The target is a DUF3006 domain-containing protein from Bacillaceae.

Target sequence: MRGILDRFEDQDKAVILIEDEKEEVIIPASDLPEGSKVNTYFKMEKQDGTYRIISIDESATEEEAQKTSDLMAKLRAKKGNGSKFKK

Starting minibinder sequence: QQQQQRVLKALRRFFRLQRRRFIRFAFLLSEAFKYLEEKVNEGFSVGGIIEILKDLEEILLEQLRDDPKEAKEAKKRFKKIFKKLRKLQ

This is the structural model for those sequences.
Amino acid sequence: MRGILDRFEDQDKAVILIEDEKEEVIIPASDLPEGSKVNTYFKMEKQDGTYRIISIDESATEEEAQKTSDLMAKLRAKKGNGSKFKK
Amino acid sequence: QQQQQRVLKALRRFFRLQRRRFIRFAFLLSEAFKYLEEKVNEGFSVGGIIEILKDLEEILLEQLRDDPKEAKEAKKRFKKIFKKLRKLQ
């Protein structure tokens, strides 16, 4: 299953959203793989009712970043008449 | 400046709630908030911010064309942020 790093809370907690279960899980930030940041995707497993990170899902992270970049380009292009909104 | 902060607060809360609800789009919603934050800081009017949000809604609804239950929920949530922002105009 797949999770995404949503945010950090307090000084030491990471909130991960579990895609298929529509759940969030809180883990110690120290348990994150090196290189983890907001919007990093993880391969996750559920064992004995507990979620754990297997690894960073690098291909999912890159794929979702590219899809997001394409959609953001569409958003920027849809301005209508962007200059008139600055008043 | 005070109005800009009220708009940013409403947008930040809106996007945080939608990331939790539409996890499929969590990356996009993060980047869309950054974009809107830039536009508020550049001095875009509340009406201008609403127009950008309508464009974002259109993009999301296109991505959800095969999932009418999720599309309906997204429409409801965008109506709520439009109502809130119009009160700040």

Every structure described here, and every gain, loss or lack of change in binding, was computed rather than measured.

The first design examined F27N with L28H, and predicted binding was essentially unaffected. In the binder's second helix, F27 had packed against the target's N39, E64, A65 and T68, and L28 against its T68, L71 and M72. N27 kept N39 but gave up E64 and A65, while H28 traded M72 for K67. Both new side chains hydrogen-bonded to T68, which may have offset the lost packing. The starting sequence remained the current lead.

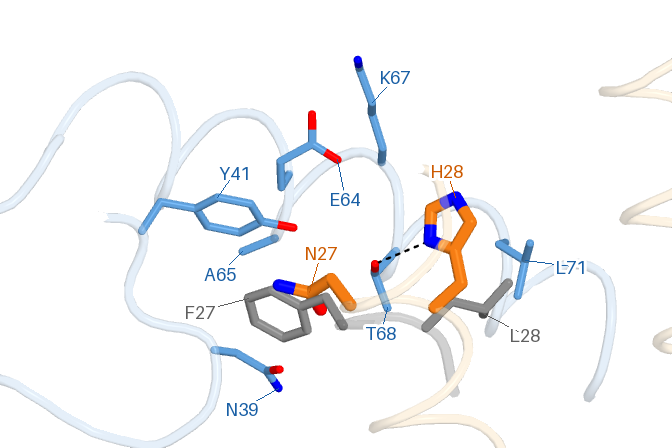
F27N and L28H near target N39, T68 and L71, with old side chains in gray, new ones in orange and target residues in blue. Throughout, dashed lines are the polar contacts of just the one model drawn; the text goes by what most predictions agree on, which may be fewer bonds.

All told, the R21K and E58I design was predicted to bind more weakly. R21, in the first helix, had sat near the like charge of target K22, which the replacement lysine hardly reached. In the third helix, E58 had formed a salt bridge with target K78, something isoleucine cannot do. That loss was the likelier cause, although neither substitution was tested alone.

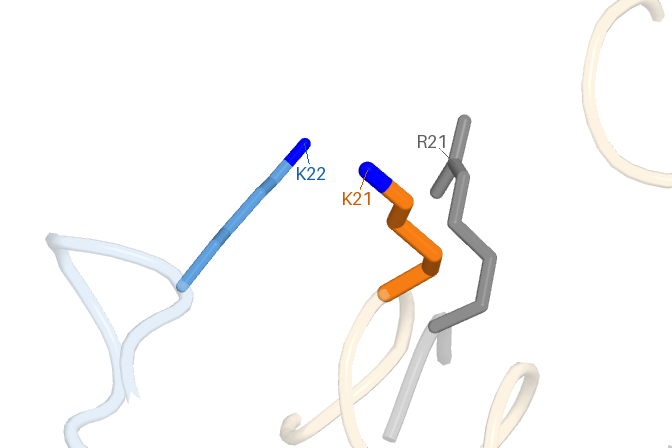
R21K beside target K22.

The outcome of A26F with E51K was a loss of predicted binding. The small A26 had rested on target I4. Phenylalanine also reached D6 and L17, but the binder's R19 lost its packing on D6 and its hydrogen bond to N39, and its I23 left L17. The ring thus seemed to displace existing contacts. Position 51 went from no stable contact to grazing target K79, G80 and N81, so its share was unclear.

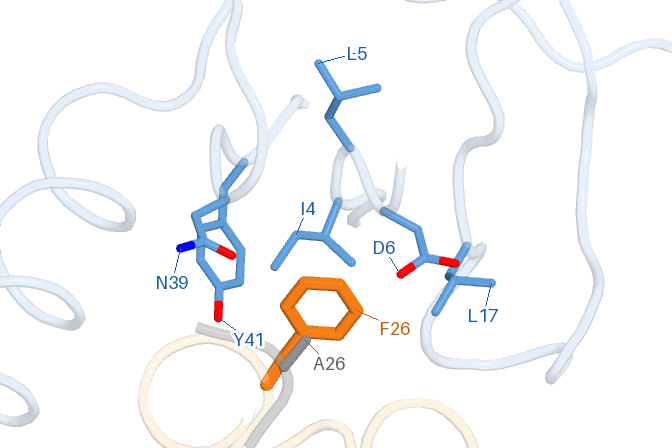
A26F among target I4, D6, L17 and N39.

The design carrying A32Q and F44Q was a worse binder than the current lead in the predictions. Position 32 lay at the edge of the interface with either side chain. F44, in a binder loop, had packed on target F85, whereas glutamine found no lasting partner. The binder also shifted, and its Y35 left target M72 and L75 while hydrogen-bonding to K79. Losing the aromatic pair and losing the Y35 packing could both have contributed.

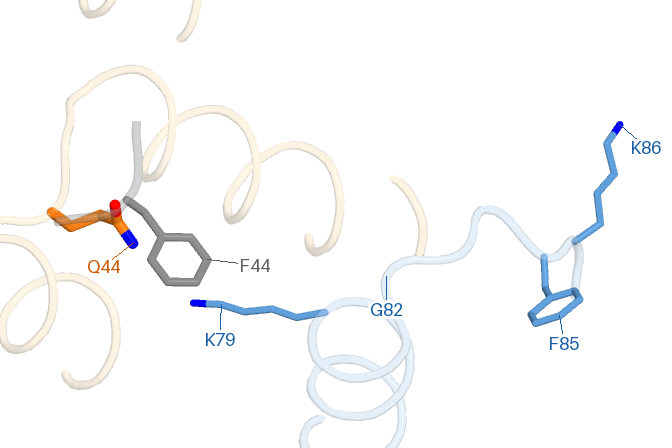
F44Q near target G82, F85 and K86.

R20Y left the modelled stability of the complex about the same. The arginine, in the first helix, had formed a salt bridge with target E24. Tyrosine instead lay against K22, E23 and E24 and hydrogen-bonded to the K22 backbone, apparently a fair exchange for the charge pair. The substitution was not kept.

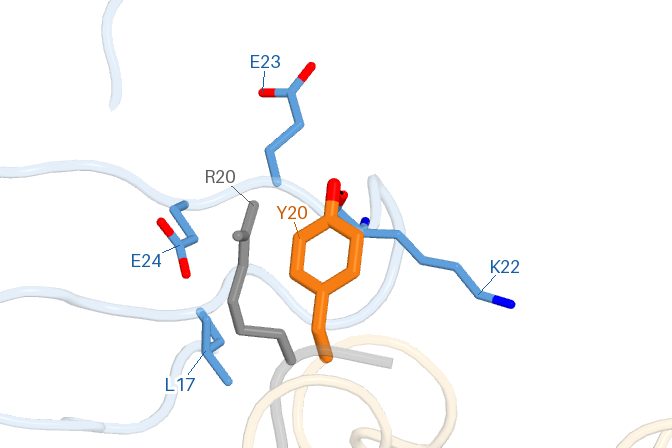
R20Y alongside target K22, E23 and E24.

Pairing R20Y with L28Q pushed predicted binding downward. Q28 retained the backbone hydrogen bond to target T68 and the packing on T68 and L71, but lost M72. Y20 now packed only on E24, and a new salt bridge from binder E62 to target K74 did not make up the difference. Since R20Y alone had been neutral, suspicion fell on glutamine, a flexible polar side chain facing greasy residues.

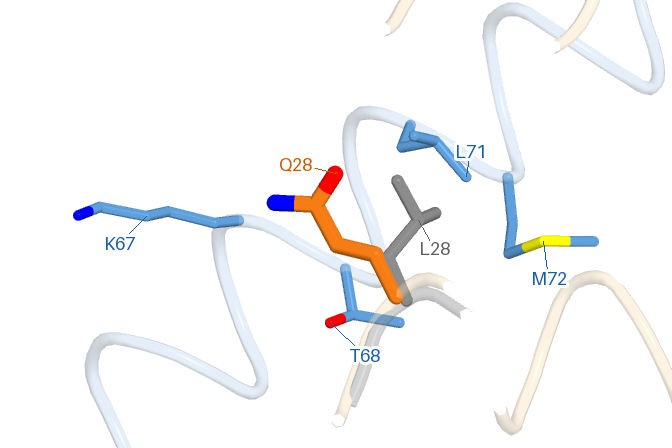
L28Q facing target T68, L71 and M72.

Next came E42D, which had little effect on computed binding. At the end of the second helix, E42 had no consistent contact with the target, and the shorter aspartate only brushed target K87. The binder's F44 picked up target N81, to no evident benefit. The current lead was unchanged.

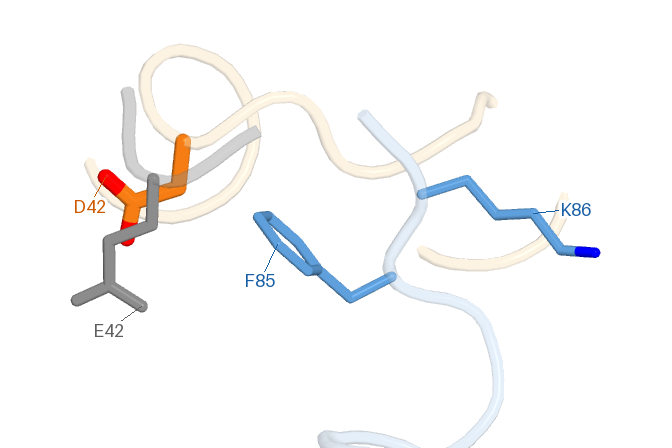
E42D with target F85 and K86.

Taken together, L56I and I59E gave a design expected to bind more weakly. Both lay in the third helix, where I56 packed on target L75 more fully than leucine had. I59 had spanned target L71, K74, L75 and K78, but glutamate kept only the first two, adding a salt bridge with K74. This patch of leucines and lysine stems probably suited a hydrophobic side chain better than a charged one.

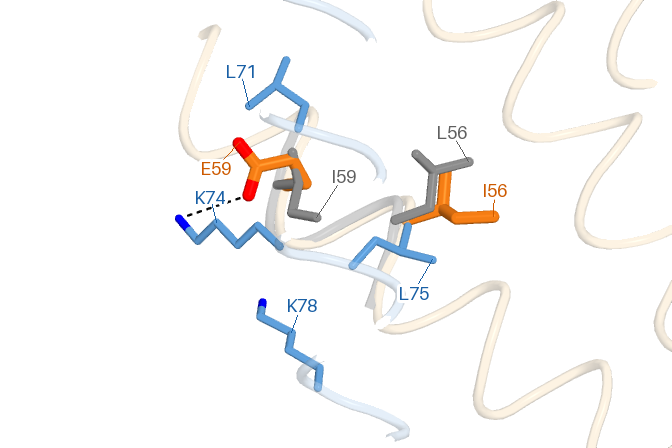
L56I and I59E against target L71, K74, L75 and K78.

The result of E31Y with G47V was a drop in predicted binding. Tyrosine packed on target T68 and M72, just as E31 had, and valine gave position 47, early in the third helix, a new contact with target F85. The contacts did not explain the decline.

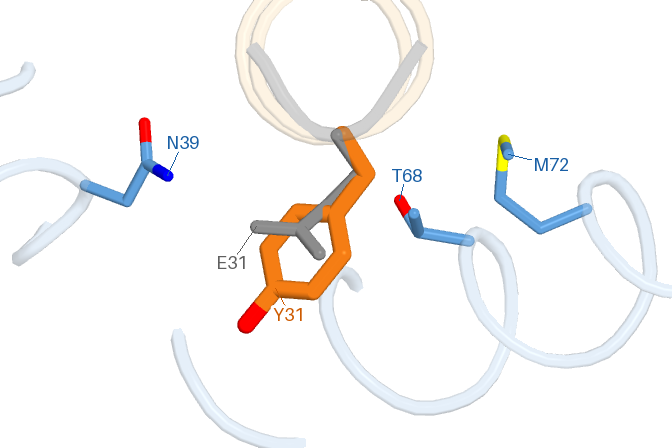
E31Y near target N39, T68 and M72.

The design with V7T and L28F was computed to be a better binder than the current lead. Position 7 had no stable target contact before or after. F28 kept the backbone hydrogen bond to target T68 and packed on L71 and M72, though no longer on T68. Elsewhere, binder R20 gained packing on target E24, while R19 lost packing on D6 and I59 on L71. A broad nonpolar ring against leucine and methionine was a plausible source of the gain, but V7T could not be ruled out. Both substitutions were carried forward in the new lead.

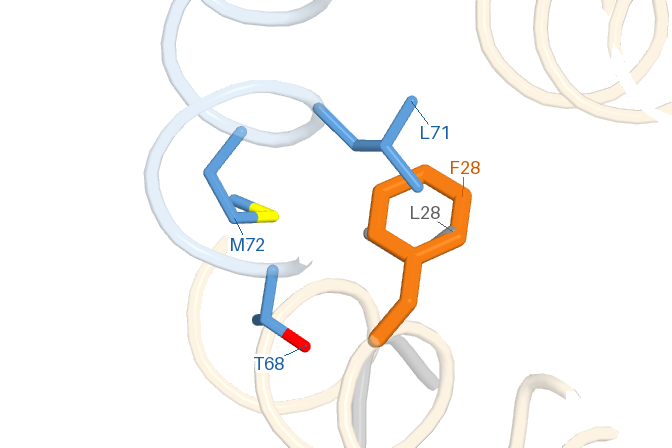
L28F against target T68, L71 and M72.

R19M strongly destabilized the modelled complex. The arginine, in the first helix, had formed a salt bridge with D6 on a target strand. Uncharged methionine packed on target L17 instead, and the hydrogen bond from binder S30 to target N39 also disappeared. With no second substitution involved, the large loss suggested that pairing a positive charge with D6 mattered far more than extra hydrophobic contact.

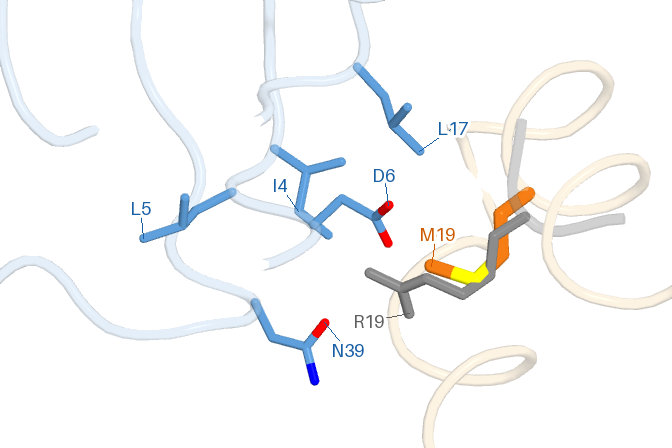
R19M near target D6, L17 and N39.

F27R together with A71S moved predicted binding down. Position 71, in the binder's fourth helix, stayed out of contact. R27 touched the same target residues as phenylalanine had, N39, E64, A65 and T68, so the partners alone did not explain the result. A flexible, charged side chain may have filled this site less well than a flat ring.

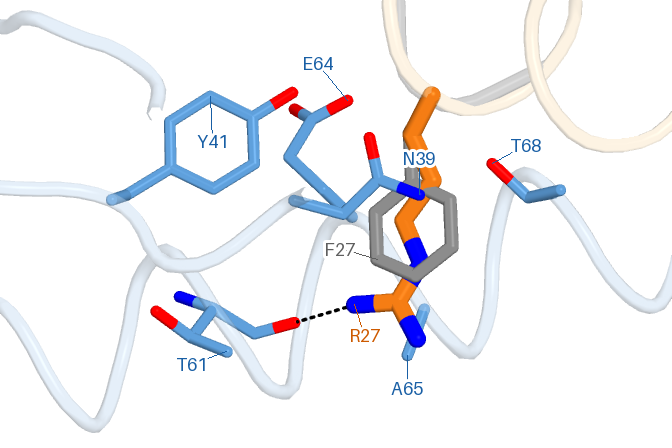
F27R among target N39, E64, A65 and T68.

F27R was then examined with E51S, and computed binding was diminished. This time R27 hydrogen-bonded to the backbone of target T61 but lost E64, and binder S30 lost its hydrogen bond to target N39. S51 only skimmed target G80. Two declines with different, peripheral companions pointed to the arginine as the likely cause.

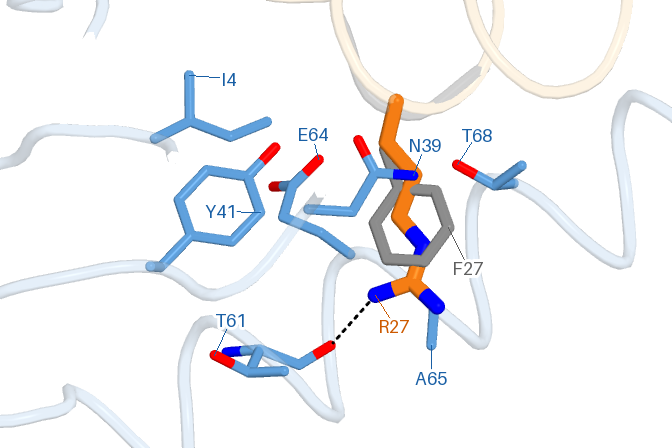
F27R near target N39, T61, A65 and T68.

On balance, the F28R and G47A design was predicted to bind less strongly. Arginine kept target L71 and the backbone hydrogen bond to T68, and formed a salt bridge with E64. However, it left M72 and came close to the positive K67. A47 made only slight contact with target F85. Despite new contacts between the binder and the target's tail, the result fit a preference for a nonpolar side chain at position 28.

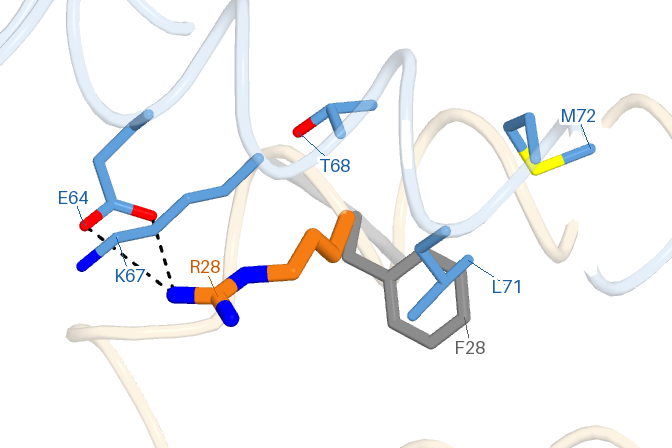
F28R near target E64, K67, L71 and M72.

The outcome of F27Q was a reduction in modelled binding. Glutamine held on to target N39 and T68 but not E64 or A65, and the hydrogen bonds from binder F28 to T68 and from S30 to N39 were lost. The phenylalanine thus appeared to help seat its neighbors. The earlier F27N design had given up the same packing without a net penalty, but it had added hydrogen bonds to T68 and also carried L28H.

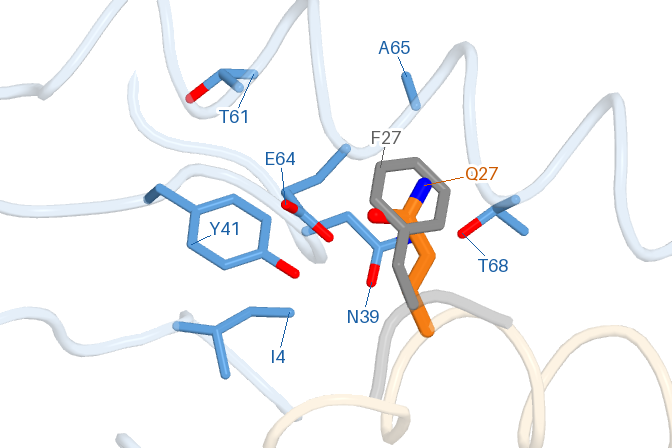
F27Q among target N39, E64, A65 and T68.

The A26W design was a far worse binder than the current lead by prediction. Tryptophan extended beyond target I4 to D6 and L17 and hydrogen-bonded to N39. Meanwhile, binder R19 lost its salt bridge with D6 and S30 its hydrogen bond to N39. Binder R20 took over the pairing with D6, but close to the like charge of target R7. As with A26F, a bulky ring seemed to crowd out valuable polar contacts.

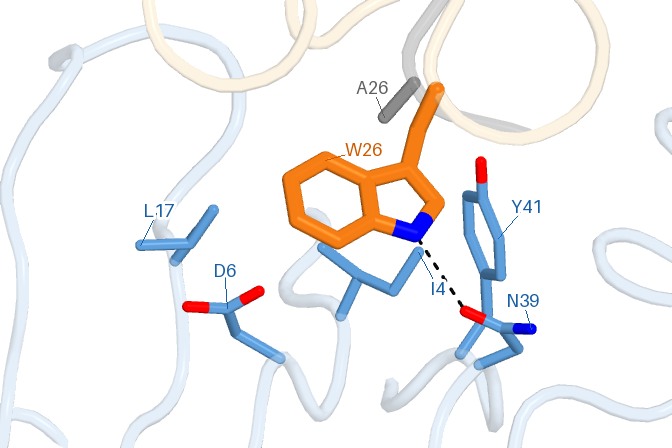
A26W among target I4, D6, L17 and N39.

Y35R made no real difference to the predicted stability of the complex. The tyrosine, in the second helix, had packed on target M72, L75 and R76. Arginine kept M72 and R76 and exchanged L75 for a hydrogen bond to N81. Its long stem presumably replaced much of the ring's packing. The current lead retained Y35.

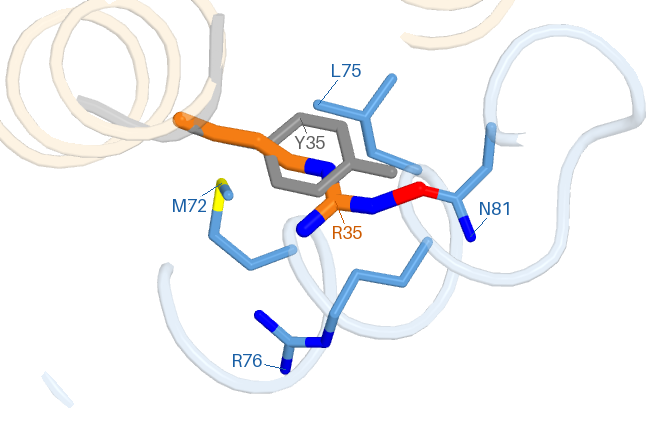
Y35R near target M72, L75, R76 and N81.

S45T nudged the chemistry of a binder loop by one methyl group and pushed predicted binding upward. Serine had hydrogen-bonded to the backbone of target S83. Threonine bonded to the F85 backbone instead and packed on F85 and K86, so it apparently gripped the target's tail with both its hydroxyl and its methyl group. Farther away, binder R19 regained packing on target D6, though near the positive R7, and R20 hydrogen-bonded to the K22 backbone. This substitution was carried forward.

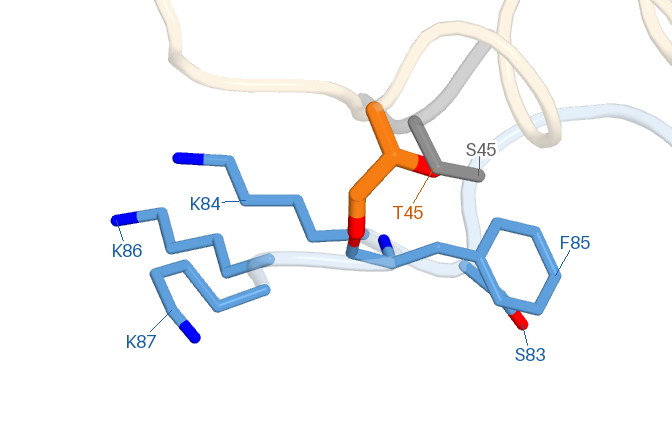
S45T beside target S83, F85 and K86.

The best design overall combined V7T, L28F and S45T, and was predicted to bind far better than the starting sequence, with a confidently modelled interface.

Final sequence: QQQQQRTLKALRRFFRLQRRRFIRFAFFLSEAFKYLEEKVNEGFTVGGIIEILKDLEEILLEQLRDDPKEAKEAKKRFKKIFKKLRKLQ

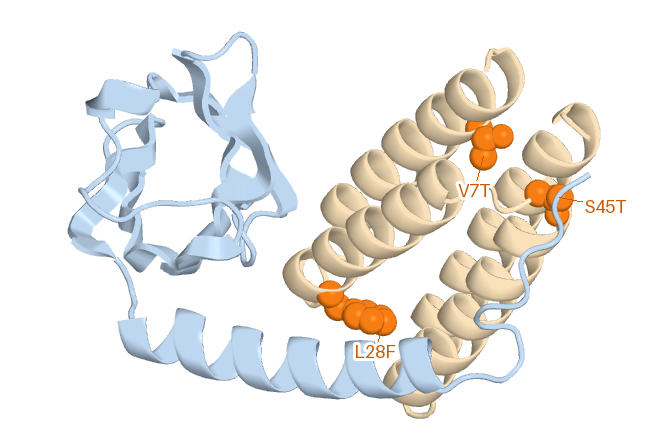
The final complex, with the target in pale blue, the binder in pale orange and the side chains that differ from the start as orange spheres.

On the target's strands, the predictions favored a binder with arginine at position 19 to pair with D6 and a small alanine at 26 against I4. Removing that charge or placing tryptophan at 26 brought the largest computed losses, and both changes broke the hydrogen bond from binder S30 to target N39.

Along the target's helix, the predictions favored phenylalanine at 27 against E64, A65 and T68, and at 28 against L71 and M72. Designs with arginine or glutamine at either position fared worse, although asparagine at 27 with histidine at 28 was tolerated. Paired substitutions also suggested keeping a hydrophobic residue at 59 against L75 and an acidic one at 58 for K78. At the target's tail, threonine at 45 was favored for combining a backbone hydrogen bond with packing, and phenylalanine at 44 appeared worth retaining.

Positions 20, 35 and 42 each accepted an alternative with little predicted change. The changes to avoid were bulk that displaced established polar contacts, and new salt bridges gained at the expense of hydrophobic packing.